# Side-chain swaps in a nanobody against ribosomal protein uS9

Our target is small ribosomal subunit protein uS9 from Pirellulaceae: MVAVKKDKINGDALGTGRRKSSVARVRVRAGSGKIVVNSKPMGEYFVNAQDQASIKQTLDAVGLNEQVDVLVRVSGGGMTGQSGAVRMGLARALVSYDESLHEPLRDGSYLTRDSRMKERKKPGLRGARRGVQFSKR

We start from this nanobody: QVQLVESGGGLVQAGGSLRLSCAASGSTDRIFNMGWYRQAPGKERELVAAILIKSGNTYYADSVKGRFTISRDNAKNTVYLQMNSLKPEDTAVYYCAALAYGRRDAYWGQGTQVTVSS

Co-folded model of the target and the binder:
Amino acid sequence: MVAVKKDKINGDALGTGRRKSSVARVRVRAGSGKIVVNSKPMGEYFVNAQDQASIKQTLDAVGLNEQVDVLVRVSGGGMTGQSGAVRMGLARALVSYDESLHEPLRDGSYLTRDSRMKERKKPGLRGARRGVQFSKR
Amino acid sequence: QVQLVESGGGLVQAGGSLRLSCAASGSTDRIFNMGWYRQAPGKERELVAAILIKSGNTYYADSVKGRFTISRDNAKNTVYLQMNSLKPEDTAVYYCAALAYGRRDAYWGQGTQVTVSS
Repeated sequence: MVAVKKDKINGDALGTGRRKSSVARVRVRAGSGKIVVNSKPMGEYFVNAQDQASIKQTLDAVGLNEQVDVLVRVSGGGMTGQSGAVRMGLARALVSYDESLHEPLRDGSYLTRDSRMKERKKPGLRGARRGVQFSKR
Repeated sequence: QVQLVESGGGLVQAGGSLRLSCAASGSTDRIFNMGWYRQAPGKERELVAAILIKSGNTYYADSVKGRFTISRDNAKNTVYLQMNSLKPEDTAVYYCAALAYGRRDAYWGQGTQVTVSS
């Protein structure tokens, strides 16, 4: 069960994520899609495209890419650990932002530390393949 | 199993207004996000407005803030886009989209044409 936390003064939705020795404290508020990490734009802080995509995918999963601003304080570990902590913290902050997002974030495995990739024999995502084929038409 | 049907498009003079409707039918109980996208000729599809179904929280692209309003009829699984102060730059095909639990892909409507003449 993911605890819902909001800042008592300004109402920001809060979430904490951890990966290895990294800890991310994430704030979500209504906004225009800005993502700031340790006072820098996310693309300046996380230079690896995979780390950037991992964070953006969390917003994509619930359709909030340009509907919220995200502010992050993250520390400890290396950049990959930090981006994983941010991903989890962001998912938890999104549940605090709107509790109806809990199921889609859980279905996409954004709220757990465990990898779900071992549950399949074949790579690839079933839904994405159908979406791609539908879009081509 | 969700079907989305847009209506309300048409031709309108600059400065005018239109209201688009998107009715969702089928297995709608799992929809959590509905929104409007638009695509002008030669451009990529862009998000215009969205609403989270339970909370009512809304989002707008900067180009439409203050002019467009998204709303939802609580009883009918229908979202509306009120478009005021229309400009020729708003000319596009407008698509309704919905996200539902248990699916990665959005549901899309067929689109409705909005043309704003000068």

All the structures here, and all the effects judged from their interfaces, are computed rather than measured.

1. We begin with L52Y, in the nanobody's CDR2, and the result is a predicted loss. The leucine rests against the target's L64, Y97 and D98. With tyrosine, the nanobody cannot be placed reliably on the target, perhaps because a long, rigid ring does not fit where the leucine does. The starting sequence remains our working design.

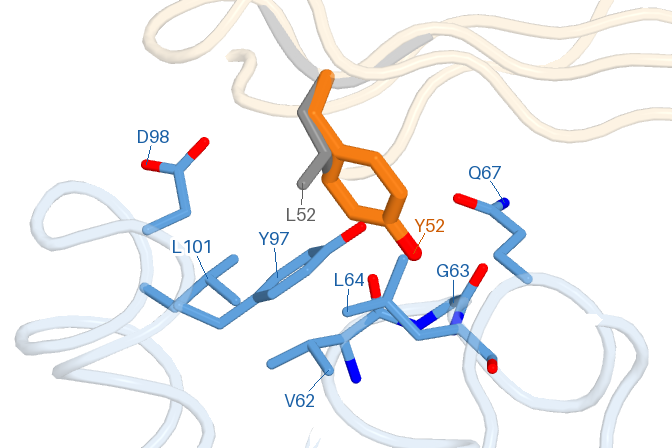
L52Y is overlaid on the earlier pose, with the old side chain in gray, the new one in orange, and target residues including L64, Y97 and D98 in blue. Throughout, dashed lines are the polar contacts of just the one model drawn; the discussion ignores those that don't recur across predictions.

2. Next come two CDR3 swaps, Y101R and D105F, which give a large predicted gain. Like the tyrosine, the arginine lies against the target's E103 and P104, but it adds a salt bridge to D107, despite the target's positive R106 nearby. Binder position 105 has no steady contact before or after. The nanobody shifts, its R30 gains a salt bridge to target D107, and its G102 loses a backbone hydrogen bond to that residue. Charge pairing is a plausible explanation, though we cannot divide the credit between the swaps. Both enter the working design.

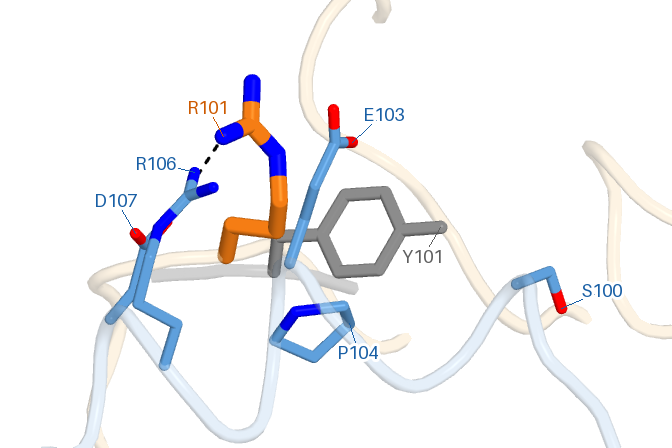
Y101R is shown with target residues E103, P104, R106 and D107.

3. With L52A, the nanobody is expected to be a much weaker binder. In the working design, this CDR2 leucine now sits against the target's D98 and L101. Alanine leaves only a methyl group, and no dependable binding arrangement emerges, which suggests that the leucine's nonpolar bulk matters. We keep L52.

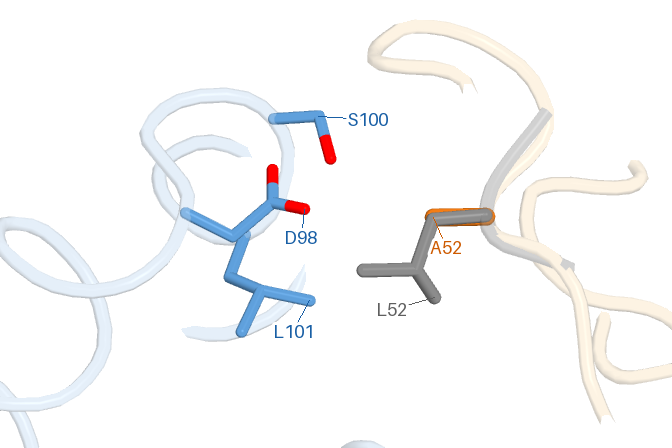
L52A is overlaid on the earlier pose beside target residues D98, S100 and L101.

4. This step pairs N33V in CDR1 with R101Y in CDR3, and the predicted effect is strongly negative. The binder's N33 hydrogen-bonds to the backbone of target V62, while its R101 forms a salt bridge with target D107. Valine's side chain cannot make that hydrogen bond, and tyrosine has no positive charge. Either could matter, but the variant's placement is too uncertain to say more. Neither swap is kept.

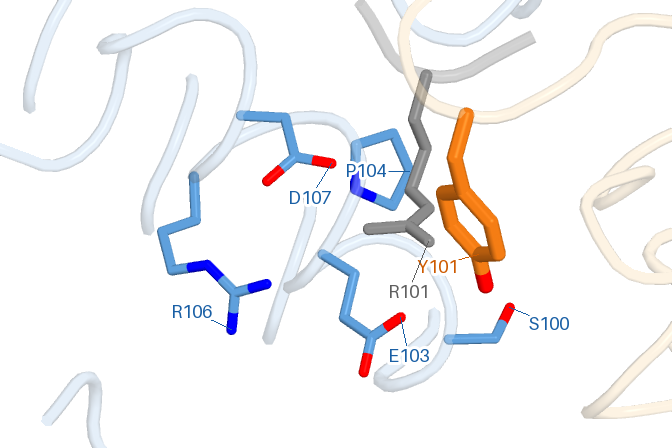
R101Y appears among target residues E103, P104, R106 and D107.

5. Combining N57T in CDR2 with A106P in CDR3 brings a predicted loss. Threonine preserves the asparagine's hydrogen bond to target D98, and binder position 106 has no lasting contact as either alanine or proline. The contacts do not explain this result, and the working design stays as it is.

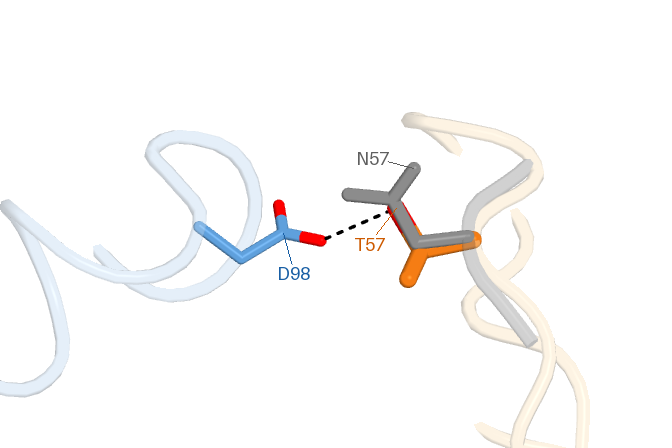
N57T is shown next to target residue D98.

6. Now we take S55T in CDR2 with R101K in CDR3, and see a large predicted loss. The serine hydrogen-bonds to target D98, and the arginine reaches across the target's E103 and P104 to D107. The variant has no trustworthy pose, even though a hydroxyl and a positive charge both survive. Threonine's extra methyl may crowd its site, or lysine may lack the reach and bonding geometry of arginine. We drop both swaps.

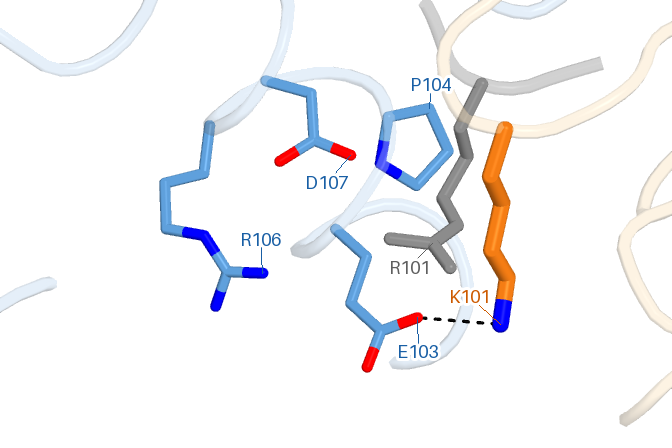
R101K is drawn with target residues E103, P104, R106 and D107.

7. For F32Y in CDR1 together with L52Y in CDR2, the predicted effect is strongly negative. The binder's F32 nestles against target V62 and P104, and its L52 against target D98 and L101. After the swaps, we cannot tell where the nanobody sits. L52Y is already unfavorable alone in step 1, so this pair says little about F32Y itself. Neither goes forward.

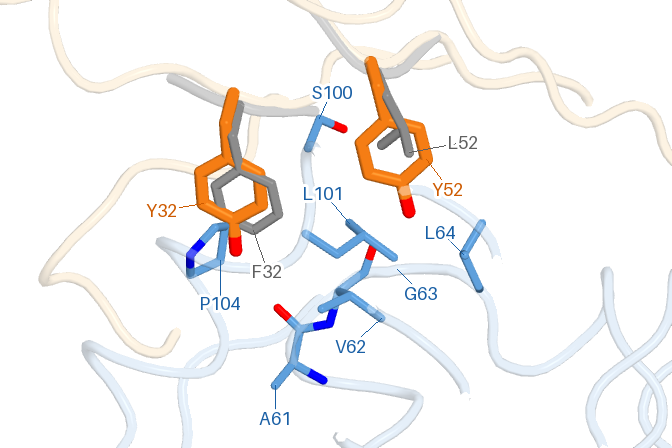
L52Y and F32Y are overlaid on the earlier pose, near target residues V62, L64, L101 and P104.

8. Here is F32Y by itself, and it is expected to make a much weaker binder. The ring still meets target P104 but loses its packing against V62, and the tyrosine hydrogen-bonds to the backbone of target A61. The binder's Y60 also gains a backbone hydrogen bond to target Q67. Apparently these polar contacts do not repay the lost nonpolar fit, so phenylalanine stays.

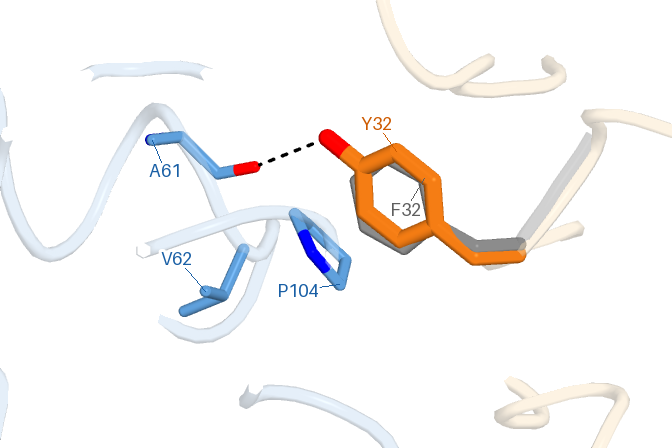
F32Y is shown with target residues A61, V62 and P104.

9. Two CDR2 swaps, L52V and S55Q, produce a large predicted loss. Valine shortens the side chain that leans on the target's D98 and L101, while glutamine lengthens the one that hydrogen-bonds to D98. Either might spoil the loop's spacing from the target, but there is no reliable pose in which to check. The working design is unchanged.

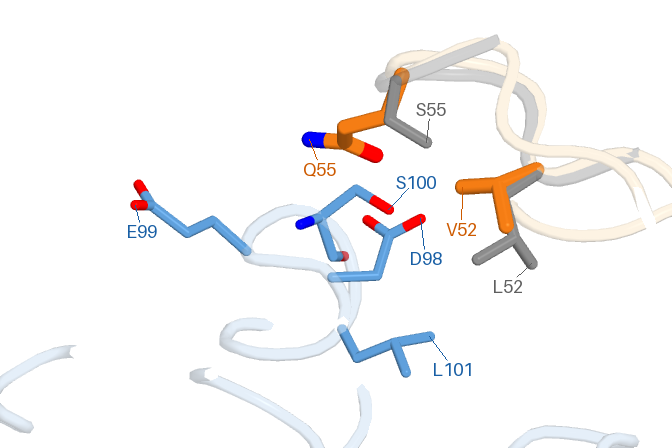
L52V and S55Q are overlaid on the earlier pose alongside target residues D98, E99, S100 and L101.

10. When F32Y comes with S55T, we again expect a much weaker binder. The original residues supply packing against target V62 and P104 and a hydrogen bond to target D98, and the variant's contacts are uncertain. Since F32Y alone gives a large predicted loss, we cannot read off what threonine contributes. Both swaps are set aside.

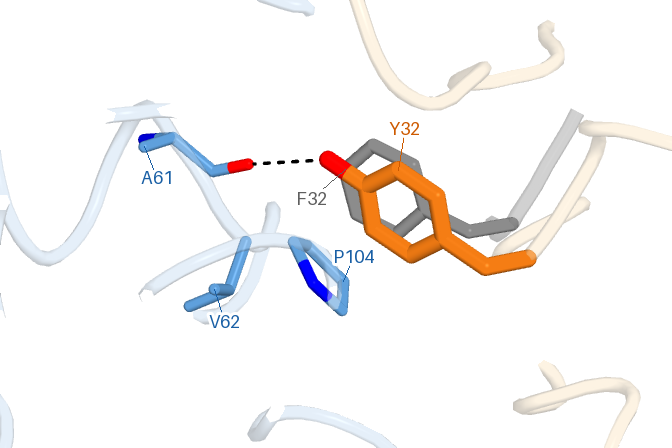
The F32Y swap of this pair appears beside target residues A61, V62 and P104.

11. The next swap is F32W, and its predicted effect is strongly negative. Tryptophan keeps this CDR1 position aromatic, yet the nanobody finds no convincing placement. The space by the target's V62 and P104 may suit a single ring and be too tight for a double one. We retain F32.

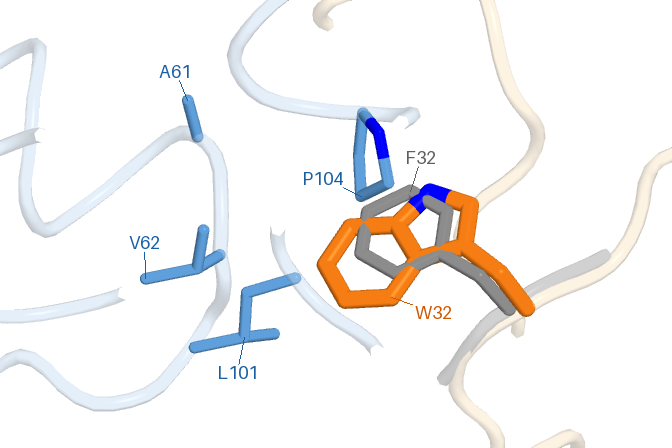
F32W is drawn with target residues A61, V62, L101 and P104.

12. One position along in CDR1, N33T gives a predicted loss. Asparagine hydrogen-bonds to the backbone of target V62, whereas threonine only grazes that residue, and the nanobody shifts. Threonine is polar too, but is probably too short to stand in for the amide. N33 stays.

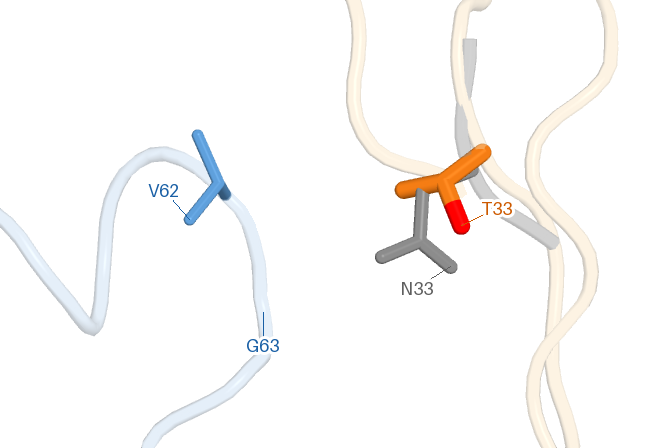
N33T is shown beside target residues V62 and G63.

13. With F32K, we get a large predicted loss. A flexible, charged chain replaces the ring that covers target V62 and P104, and the binding arrangement becomes uncertain. Taken with tyrosine and tryptophan, this suggests that the patch favors both the size and the fully nonpolar character of phenylalanine, which we keep.

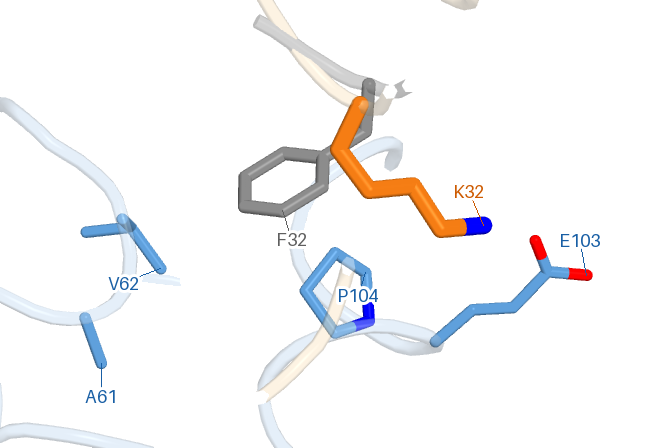
F32K is overlaid on the earlier pose among target residues A61, V62, E103 and P104.

14. Over in CDR3, L99R is expected to make a weaker binder. Leucine contacts target V62. Arginine gives that up, lying against target G63 and hydrogen-bonding to the backbone of target D60. As in step 8, a new hydrogen bond seems a poor trade for packing against V62. The swap is not adopted.

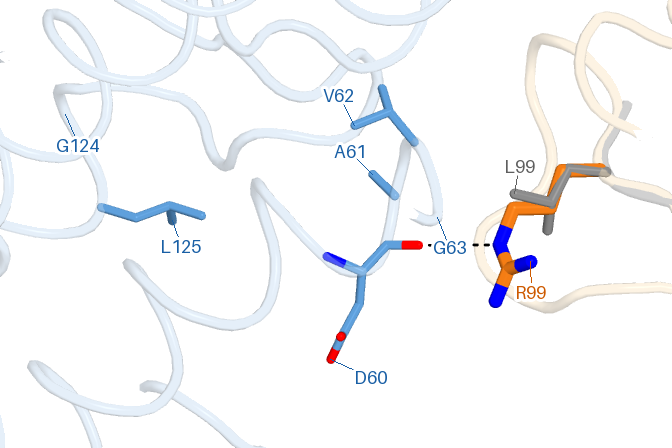
L99R appears with target residues including D60, A61, V62 and G63.

15. Back in CDR2, Y59F brings a predicted gain. The tyrosine lies against the target's L64, Q67 and Y97 and hydrogen-bonds to D98. Phenylalanine loses that bond but keeps the packing, and the pose shifts. The hydroxyl may be dispensable because the binder's S55 and N57 already serve target D98, and the ring may settle better without it. F59 joins the working design.

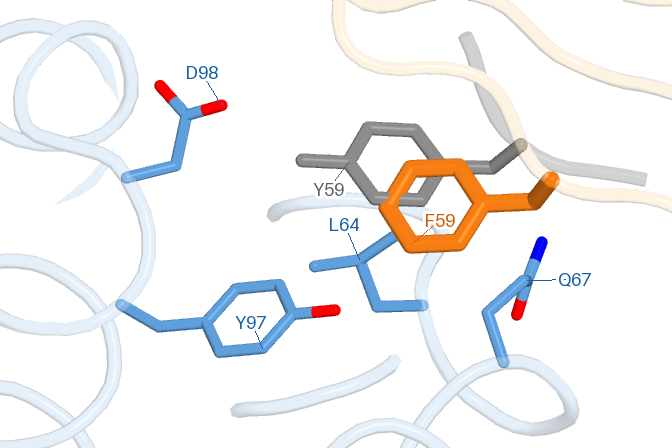
Y59F is shown with target residues L64, Q67, Y97 and D98.

16. For G102Q, in CDR3, the predicted effect is about neutral. Glycine only brushes target D107, and glutamine makes fuller contact with it. Meanwhile, the binder's R30 loses its salt bridge to that same aspartate, so the two changes may cancel. The working design keeps glycine.

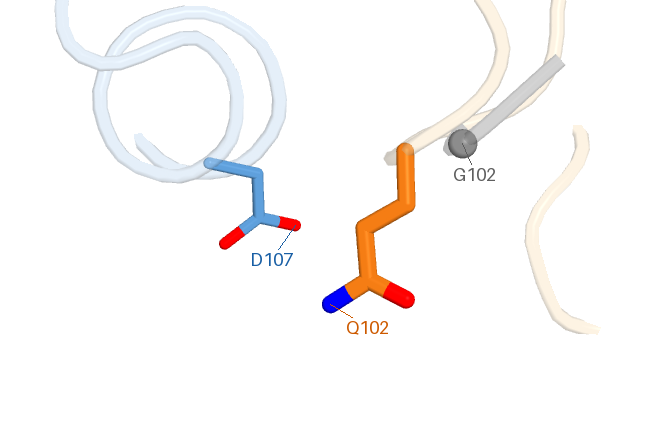
G102Q is drawn next to target residue D107.

17. With L99W in CDR3, the nanobody is expected to be a stronger binder. Tryptophan keeps the leucine's contact with target V62, extends over G63 and hydrogen-bonds to the backbone of D60. The nanobody also shifts: its N33 gains a hydrogen bond to the backbone of target G63, its framework Y37 bonds to target Q67, and its framework L47 makes a backbone hydrogen bond to target E66. Unlike arginine, tryptophan reaches D60 without abandoning V62, which may explain the difference. We carry W99 forward.

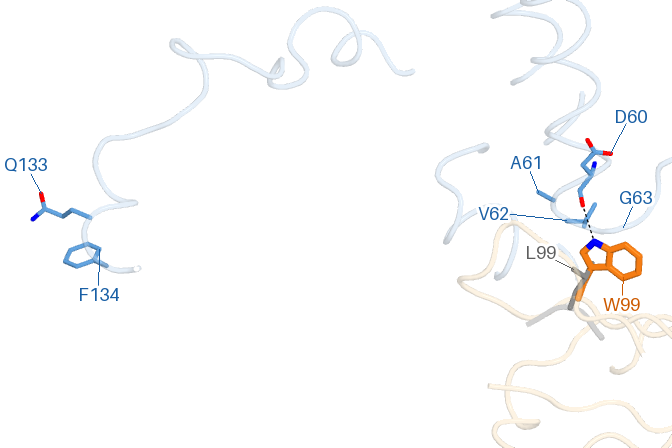
L99W appears with target residues including D60, A61, V62 and G63.

18. In CDR2, L52F results in a large predicted loss. Phenylalanine keeps the leucine's contacts with target D98 and L101 and adds L64. However, the binder's F59 loses its own contact with L64, and the hydrogen bonds from binder N33 to target G63 and from binder Y37 to target Q67 disappear. The larger ring seems to make room at the expense of the wider interface, so leucine stays.

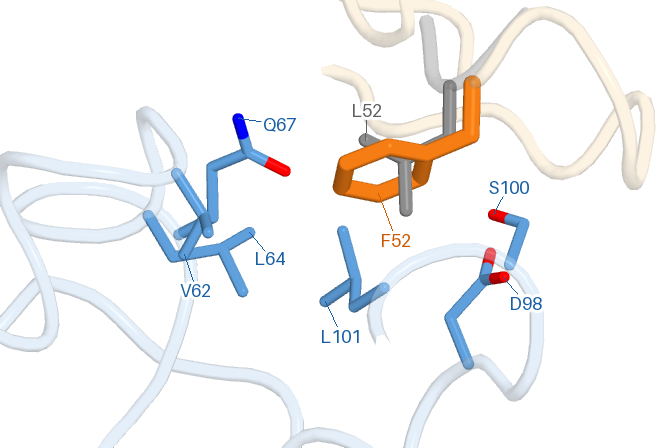
L52F is shown among target residues including L64, Q67, D98 and L101.

The best design overall is the working design from step 17, which carries Y59F, L99W, Y101R and D105F. Its interface is confidently predicted, and it is expected to be a much stronger binder than the starting nanobody.

Here is its sequence: QVQLVESGGGLVQAGGSLRLSCAASGSTDRIFNMGWYRQAPGKERELVAAILIKSGNTFYADSVKGRFTISRDNAKNTVYLQMNSLKPEDTAVYYCAAWARGRRFAYWGQGTQVTVSS

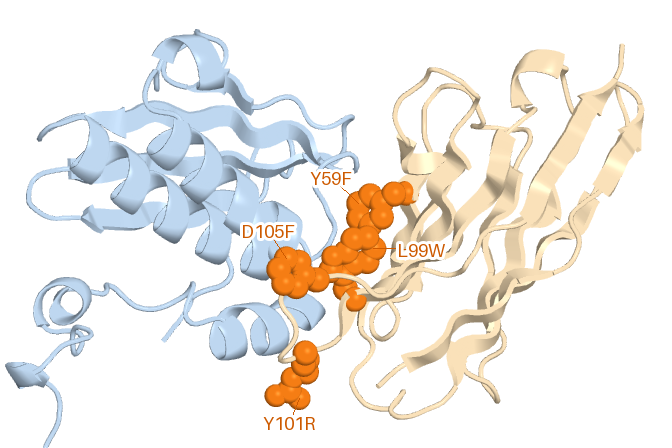
The whole final complex is shown with the target in pale blue, the binder in pale orange, and the side chains changed by Y59F, L99W, Y101R and D105F as orange spheres.

So what does this target want from a binder? The predictions favor closely fitted nonpolar side chains over the target's V62, L64, L101 and P104. On the binder, that means phenylalanine at 32, leucine at 52, phenylalanine at 59, and tryptophan at 99, which adds a hydrogen bond to the target's backbone while preserving the packing.

Around that core, they favor polar groups with suitable reach. Asparagine at binder position 33 meets the backbone of target V62 and G63, the binder's small S55 and N57 bond to target D98, and its framework Y37 and L47 engage target Q67 and E66. The target's acidic E103 and D107 are met by the binder's positive R30, K54 and R101, although the predicted gain from R101 is only seen together with F105.

The predictions argue against shrinking or enlarging the binder's L52, making its F32 larger, more polar or charged, and shortening its N33. They also disfavor giving up packing against target V62 for a hydrogen bond, or adding a contact at one position that costs several others theirs.